# Side-chain substitutions in a minibinder against a bacterial DUF192 protein

Target, a bacterial DUF192 domain-containing protein: MAKPTLCAWRGEQKVLENVILANHFFSRLKGLLGRKSIAPDQGLLIRPCHSVHTMGMKFSIGVVFLDKDGKILHLILDMAPGRFSPVIKGARQVLELQPERLQSLNLNIGEYLRFAL

Starting binder, 69 residues: DEAEKLIRQFARFVRISYKEMKEDFRKLVEEEGGLSEEEEEKIFEEYMEEFVDYILELFEFLIEELEEQ

Predicted complex (target, then binder):
């Protein structure tokens, strides 16, 4: 059975169409480990979460740190494999996506993202 | 140096993740209700085994990163 995925919204603008929610402990812990790539319209939303890593990954990711309401607190436009992010104060969820996609969205700290079916 | 920084980041990640694992286990036990002490211990051992396996795999990746520097 295909898992339902979420869309990510900036106001009324749909910014991602295929966001997978990782909300169980081990799915949150493992993240994207073991994947070969991530598609331009895909994202992984890790909730709850306040830091991430790319150890063992084979590709870079873009990272968006959000508070509990979806407010953008911090951005890493291109996080290379083999790194640990800082812990972002106030972050309660983290969105991972393609670096190129994140750059093209031109998101700003303080804006809100909403995640819905 | 960069090697020391990466090792310290890994250690911090392990500490935070272990705390989060314990909190998740506590919530699971609370939500299930009615678990015996033996059932709780078995579930925690399964959590710990999976957590340790994951951390050891990450440690191997850390070693590879350090050797490439």
């Amino acid at each position: 059975m295909a898992k339902p995925t979420l869309c990510a919204w900036r106001g009324e603008q749909k910014v991602l169409e295929n966001v997978i929610l990782a909300n169980h402990f081990f799915s949150r812990l493992k993240g994207l480990l073991g994947r070969k790539s991530i598609a331009p319209d895909q994202g992984l939303l890790i909730r709850p979460c306040h830091s991430v890593h790319t150890m063992g990954m084979k590709f870079s990711i873009g990272v968006v740190f959000l508070d509990k309401d979806g407010k953008i607190l911090h951005l890493i436009l291109d996080m290379a494999p083999g790194r640990f992010s800082p812990v972002i104060k106030g972050a309660r969820q983290v969105l991972e996506l393609q670096p190129e996609r994140l750059q093209s969205l031109n998101l700003n700290i303080g804006e809100y993202l909403r995640f819905a079916l | 140096d960069e090697a020391e920084k990466l090792i310290r980041q890994f250690a911090r990640f392990v500490r935070i993740s272990y705390k989060e694992m314990k909190e998740d286990f506590r919530k699971l036990v609370e939500e299930e209700g009615g678990l015996s002490e033996e059932e709780e211990e078995k579930i925690f051992e399964e959590y710990m085994e999976e957590f340790v396996d994951y951390i050891l795999e990450l440690f191997e990746f850390l070693i590879e990163e350090l050797e490439e520097q």

The binder meets the target with two helices. Helix 1 lies against target F84 and H53, hydrogen-bonds to H50 and reaches F25. Helix 2 covers target F26, L29, K30, L33, H53, M55, G56 and G82.

Nothing here was made or measured, so all structures and binding effects are predictions. Each variant is built on, and compared with, the best design so far, called the baseline. Substituted residues are always the binder's, and the residues they touch are the target's.

## 1. Y54->R + E57->D + L58->M + E65->V

Y54 rests against target L29 and K30 and hydrogen-bonds to H53 and the L29 backbone. E57 grazes target L33, L58 meets H53, and E65 meets G82.

The variant ranks lower, with no reliable placement on the target. Disturbing several helix 2 contacts together may be the cause.

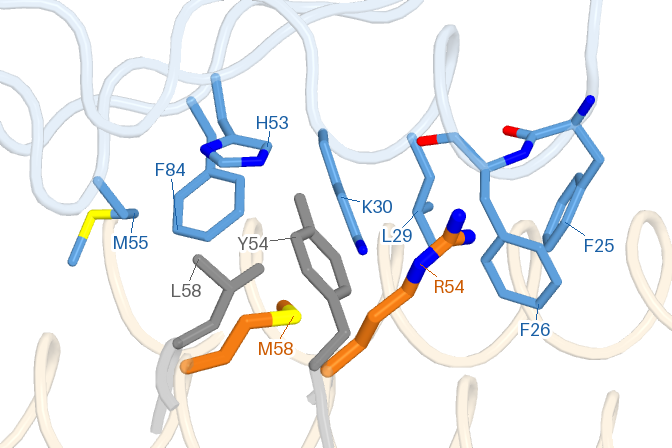
Y54->R and L58->M overlaid on the baseline pose near target L29, K30 and H53, with old side chains gray, new ones orange and target residues blue. Each close-up shows one of several predicted models, with close polar atoms joined by dashes; the text goes by what most predictions agree on, which may be fewer bonds.

## 2. F10->N + E20->L + E50->Y

F10 lies against target F84, and E20 hydrogen-bonds to H50. E50 touches target F26 and forms a salt bridge with K30.

The predicted effect is negative, and the pose is uncertain. An aromatic contact and both carboxylates disappear at once, so any of them could matter.

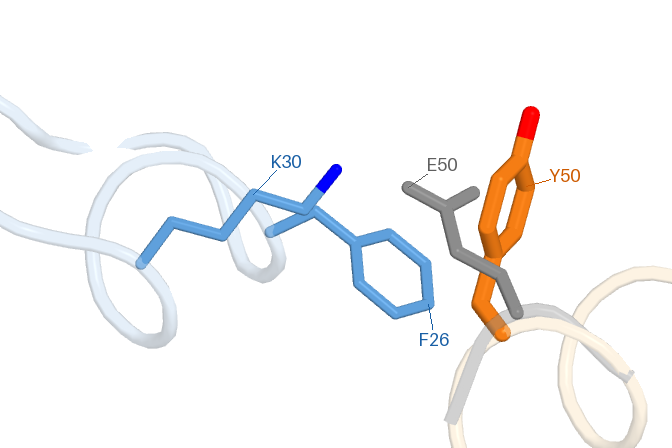
E50->Y overlaid on the baseline pose beside target F26 and K30.

## 3. R12->E + F13->H + E20->D + Y54->D

R12 only brushes target V87, while F13 sits against H53 and F84. E20 bonds to target H50, and Y54 engages L29, K30 and H53.

This variant ranks higher and becomes the baseline. The pose shifts, and E12 settles against target V87. H13 keeps the old ring's partners, reaches target V52 and hydrogen-bonds to S51. D20 fits against target P48, C49 and H50, bonding to both the backbone and side chain of H50. D54 merely grazes target S27.

Elsewhere, binder I16 gains target H50, and binder E23 and D24 gain P48. Binder M21 and D24 leave target F25, and binder Y47 leaves F26. The gain plausibly comes from helix 1 pairing with polar groups along the target's 48–53 stretch, though no substitution is isolated.

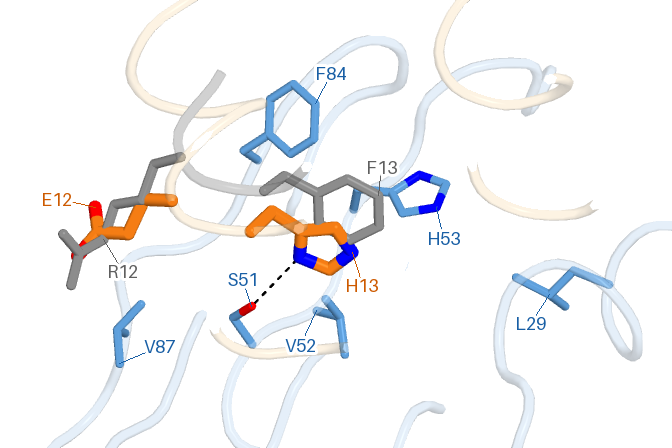
F13->H and R12->E with target S51, V52, H53, F84 and V87.

## 4. Q9->G + A11->E + E12->L + E57->V

Q9 touches target F84, E12 touches V87, and E57 forms a salt bridge with K30. A11 has no lasting partner.

By the model, this variant is much less likely to bind, and it finds no settled pose. The old contacts do not reveal which change is responsible.

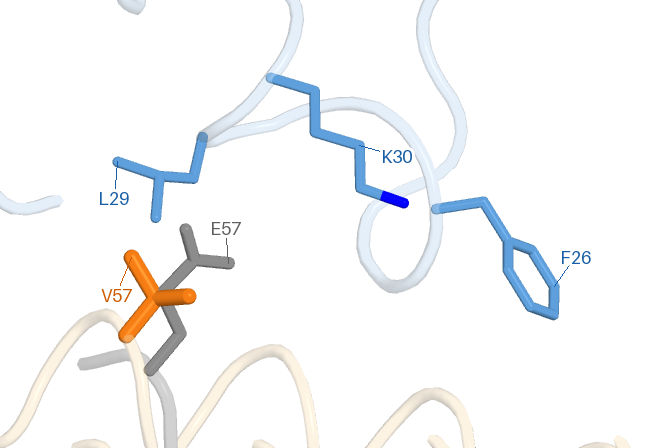
E57->V near target F26, L29 and K30.

## 5. F10->I + E50->Y + L58->I + L62->E

F10 contacts target F84, and L58 lies across H53, M55 and F84. E50 skims target H24 and S27, and L62 skims F84.

The set is computed to be strongly unfavorable, leaving the placement unresolved. Losing the F10 ring while adding a charge near target F84 may spoil that nonpolar patch.

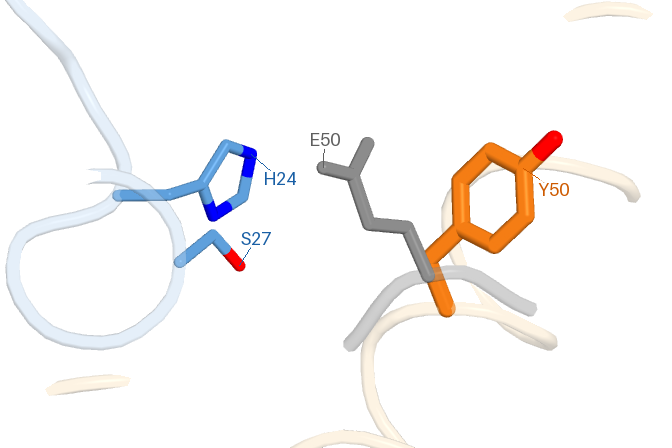
E50->Y overlaid on the baseline pose near target H24 and S27.

## 6. F10->L + E23->D + E50->I + E57->V

F10 meets target F84, E23 meets P48, and E57 pairs with K30. E50 lightly touches target H24 and S27.

The variant ranks far lower and cannot be placed reliably. Leucine keeps position 10 hydrophobic but may not replace a flat ring, and the shorter D23 may fall short of target P48.

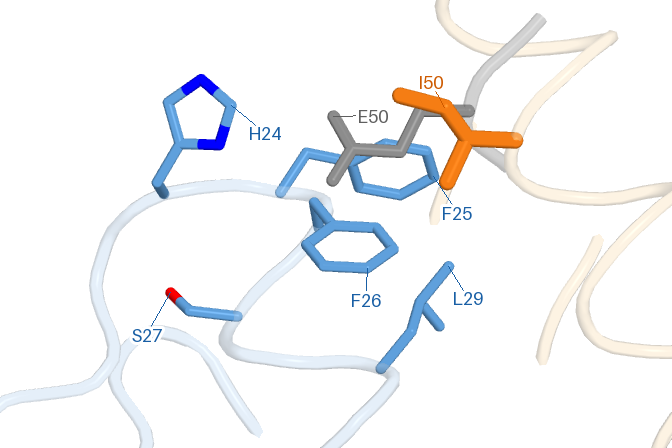
E50->I near target H24, F25, F26 and S27.

## 7. F10->M + D20->S + D54->Q + L58->I

F10 and L58 share target F84, with L58 also reaching H53 and M55. D20 hydrogen-bonds to target H50, and D54 brushes S27.

The predicted effect is strongly negative, with no dependable pose. Serine probably cannot reproduce the carboxylate's bonds, and the F10 ring is again missing.

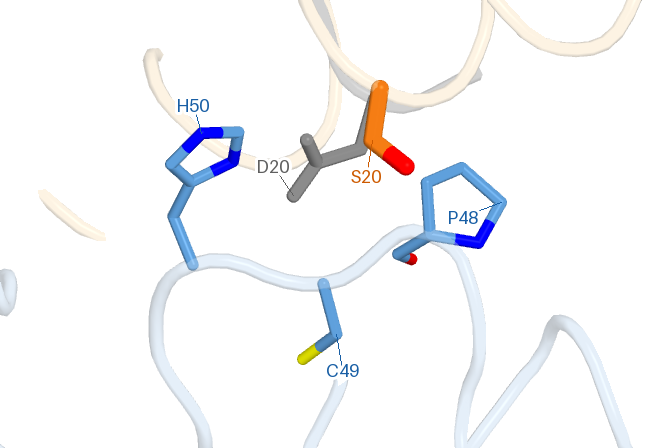
D20->S overlaid on the baseline pose beside target P48, C49 and H50.

## 8. D54->H + E57->F + F61->W

D54 is in slight contact with target S27, E57 pairs with K30, and F61 covers M55 and G56.

This combination ranks far lower, and its position on the target is unclear. All three side chains grow, which may crowd the face of helix 2.

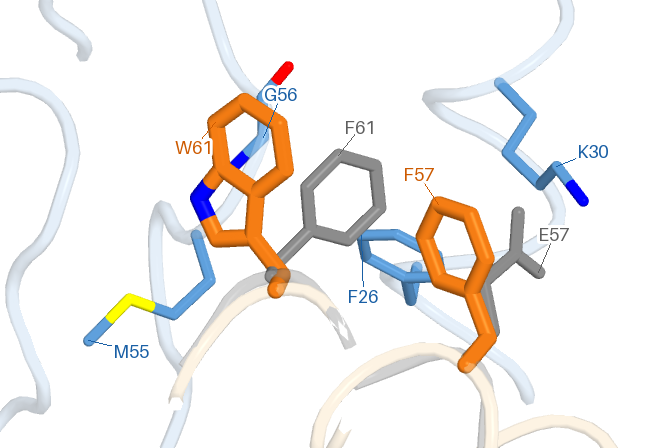
F61->W and E57->F overlaid on the baseline pose near target K30, M55 and G56.

## 9. I16->Y + E57->V + L58->I

I16 touches target H50 and V87. E57 holds its salt bridge to target K30, and L58 spans H53, M55 and F84.

The model finds this variant much more likely to bind, and it becomes the baseline. Y16 keeps target H50 and V87 and extends to K89. I58 retains leucine's partners, while V57 has no steady contact. Binder M21 regains target F25, and binder E65 forms a salt bridge with R83.

The broad tyrosine ring is a plausible contributor, but it is not isolated. Both E57->V and L58->I appeared in lower-ranking variants, so their effects may depend on accompanying changes. The bridge to target K30 appears dispensable.

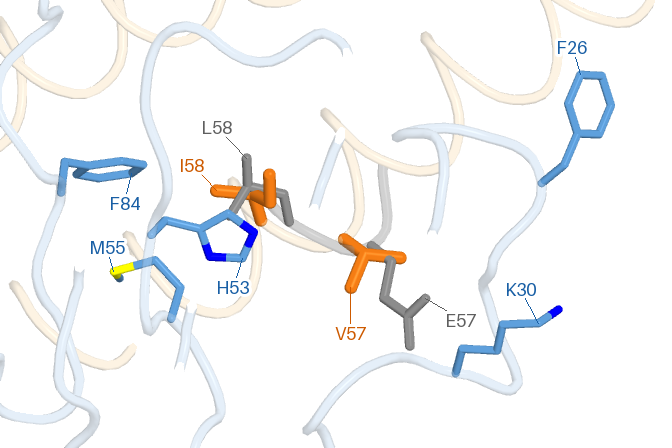
L58->I and E57->V with target K30, H53, M55 and F84.

## 10. Q9->N + Y16->N + F61->N

Q9 rests on target F84, Y16 spans H50, V87 and K89, and F61 covers M55 and G56.

The result is computed to be highly unfavorable, and no clear pose emerges. Small, polar asparagine probably leaves exposed much of the surface that the rings covered.

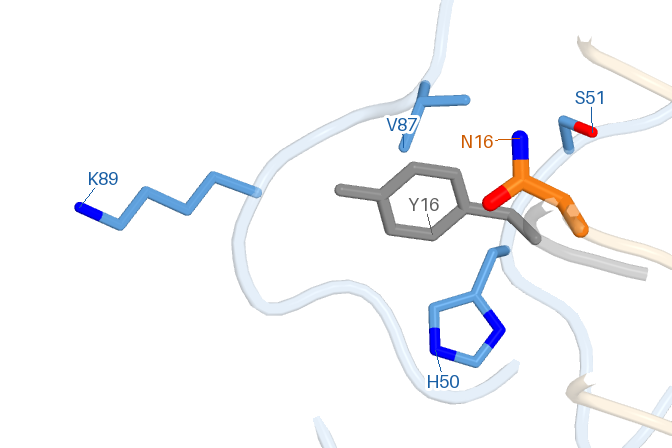
Y16->N near target H50, V87 and K89.

## 11. D20->L + E50->K + I58->D

D20 bonds to target H50, E50 now lies against F25 and F26, and I58 contacts H53, M55 and F84.

By the model, binding is far less likely, and the placement is uncertain. The chemistry looks mismatched: L20 has no side-chain hydrogen-bond acceptor, while D58 brings charge to a largely nonpolar patch.

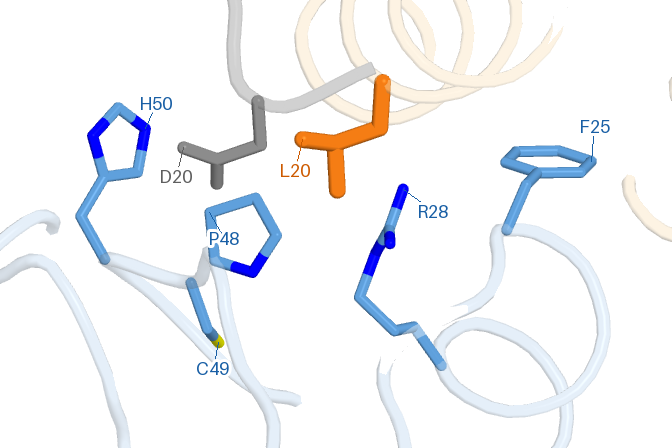
D20->L beside target P48, C49 and H50.

## 12. E23->R + I58->L + E65->D

E23 touches target P48, I58 sits among H53, M55 and F84, and E65 pairs with R83.

The variant ranks far lower, without a trustworthy pose. Leucine served at position 58 in earlier baselines, so the charge reversal at 23 or the shorter reach at 65 seems the likelier cause.

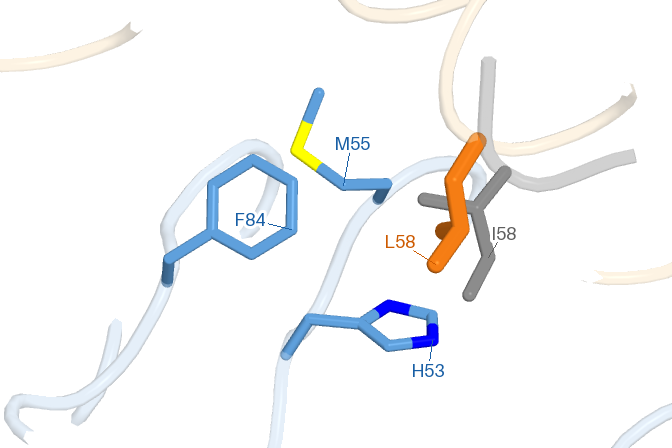
I58->L with target H53, M55 and F84.

## 13. Y16->M + D24->I + F61->H

Y16 reaches target H50, V87 and K89. D24 touches target P48 and now hydrogen-bonds to N23, while F61 covers M55 and G56.

The predicted effect is negative. M16 keeps target H50 and V87 but misses K89. I24 still touches target N23 and P48 and adds F25, but loses the hydrogen bond. H61 keeps the same partners, and binder E65 trades its bridge to target R83 for contact with G82. The added nonpolar contact may not repay the lost polar ones.

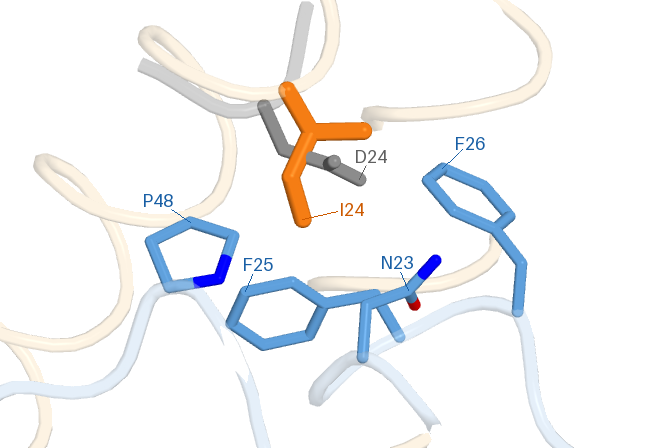
D24->I with target N23, F25 and P48.

## 14. S17->P + Y47->L + E65->L

S17 grazes target H24, Y47 has no persistent partner, and E65 pairs with target R83.

This variant ranks far lower, and its pose is unresolved. Proline lacks a backbone NH and may distort helix 1 beside Y16, and the salt bridge is removed as well.

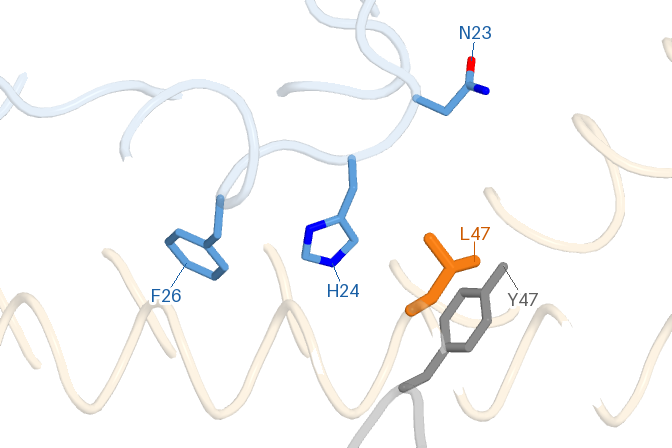
Y47->L near target N23, H24 and F26.

## 15. L6->I + F10->H + S17->G

L6 and F10 both lean on target F84, and S17 just reaches H24.

The changes are computed to be very unfavorable, with no stable placement. Polar histidine may suit target F84 less well than phenylalanine, and glycine may loosen the helix.

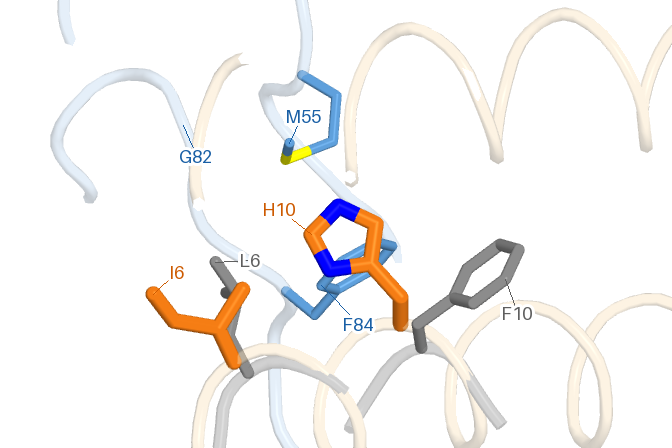
L6->I and F10->H overlaid on the baseline pose near target M55, G82 and F84.

## 16. F10->S + M21->G + F61->V + E65->L

F10 contacts target F84, M21 contacts F25, F61 covers M55 and G56, and E65 pairs with R83.

The model rates binding as much less likely and gives no reliable pose. Shrinking three hydrophobic side chains probably removes too much buried surface.

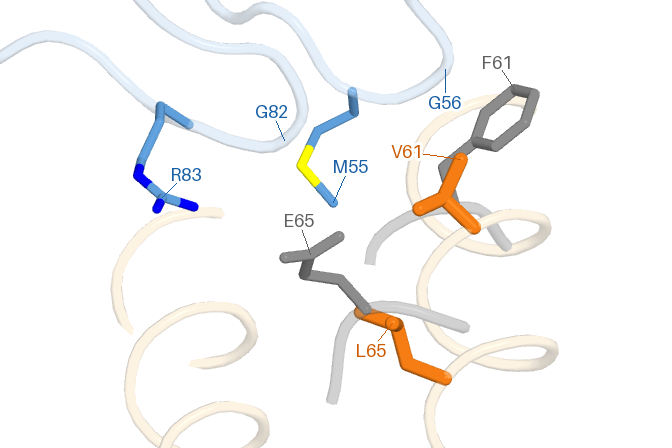
F61->V and E65->L near target M55, G56, G82 and R83.

## 17. Q9->G + K27->M + F61->L

Q9 touches target F84, K27 has no steady partner, and F61 lies over M55 and G56.

The predicted effect is positive, and this variant becomes the baseline. M27 gains target P48, and L61 keeps M55 and G56. G9 only brushes target F84, and binder I58 loses M55.

Methionine against the proline ring is a plausible source of the gain, though it is not isolated. Q9->G also appeared in variant 4, suggesting that it did not cause that drop alone.

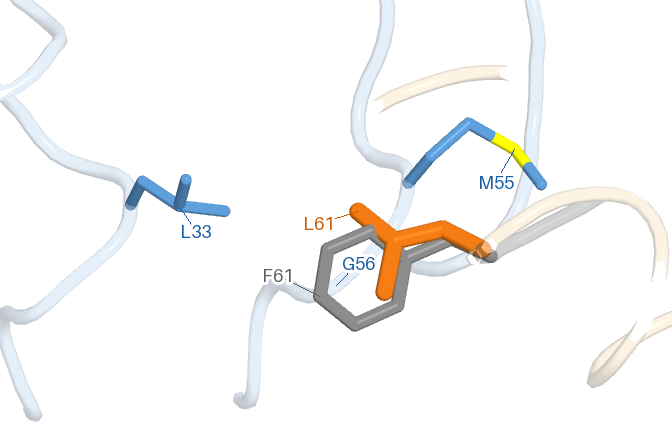
F61->L with target L33, M55 and G56.

## 18. V14->A + D24->L + L61->F

V14 makes no lasting target contact. D24 hydrogen-bonds to target N23 and touches P48, and L61 covers M55 and G56.

The variant ranks far lower and has no well-defined pose. Phenylalanine worked at 61 before, which points toward the lost D24 bond or weaker packing within the binder around 14.

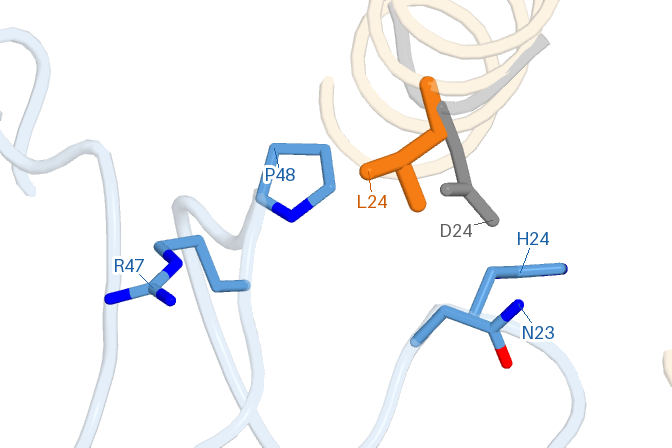
D24->L overlaid on the baseline pose near target N23 and P48.

## 19. G9->S + D20->N + E23->D + L62->Y

G9 skims target F84, D20 bonds to H50, E23 touches P48, and L62 now meets M55.

The predicted effect is strongly negative, and the placement is uncertain. Asparagine matches aspartate's size but swaps an acceptor for a donor, which may not suit target H50. Tyrosine could also crowd target M55.

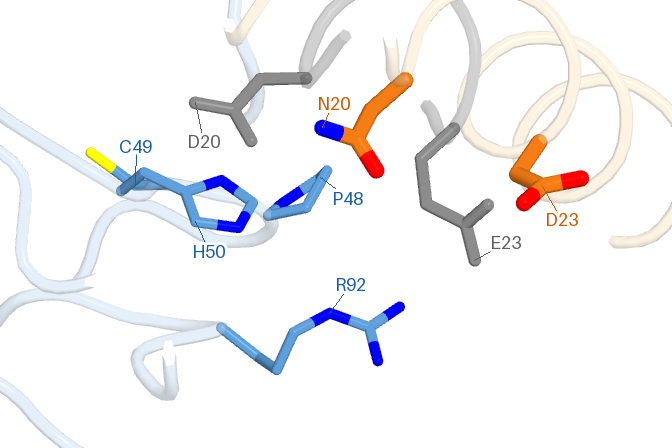
D20->N and E23->D overlaid on the baseline pose near target P48, C49, H50 and R92.

## The best design

Variant 17 is the best overall: DEAEKLIRGFAEHVRYSYKDMKEDFRMLVEEEGGLSEEEEEKIFEEYMEEFVDDILVIFELLIEELEEQ

It carries the substitutions of variants 3, 9 and 17, ranks far higher than the start, and has a confidently predicted interface. In this model, binder D54 forms a salt bridge with target R28, binder Y47 and E50 meet F25, and binder E65 rests on M55. Binder Y16 no longer reaches target K89.

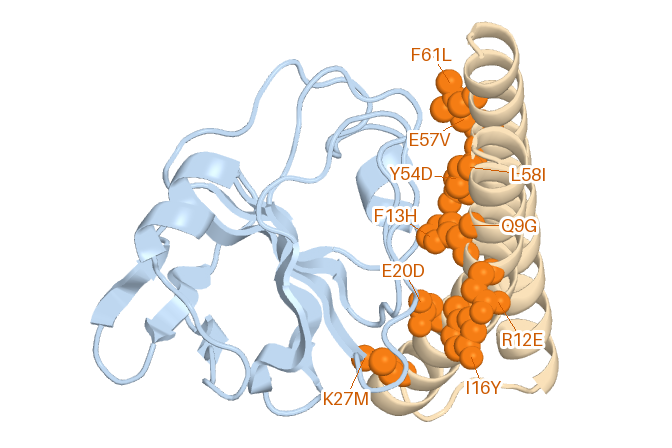
The final complex, with the target pale blue, the binder pale orange and side chains that differ from the start as orange spheres.

## What the predictions favor

Substitutions always came in groups, so these preferences are inferences.

On helix 1, the predictions favor polar side chains matched to the target's loops: binder H13 for target S51, D20 for H50 and D24 for N23. Around them, binder F10 covers target F84, Y16 covers H50 and V87, and E12 also touches V87. Binder M21 meets target F25, while E23 and M27 lie against P48.

On helix 2, they favor aliphatic residues: binder I58 against target H53 and F84, and L61 and L62 against M55. Binder D54 offers a carboxylate to target R28.

Every variant that replaces binder F10, D20, E23, D24 or E65 ranks lower. The predictions also argue against small or polar residues at 61, charge at 58 or 62, enlarging several helix 2 side chains together, and proline or glycine at 17.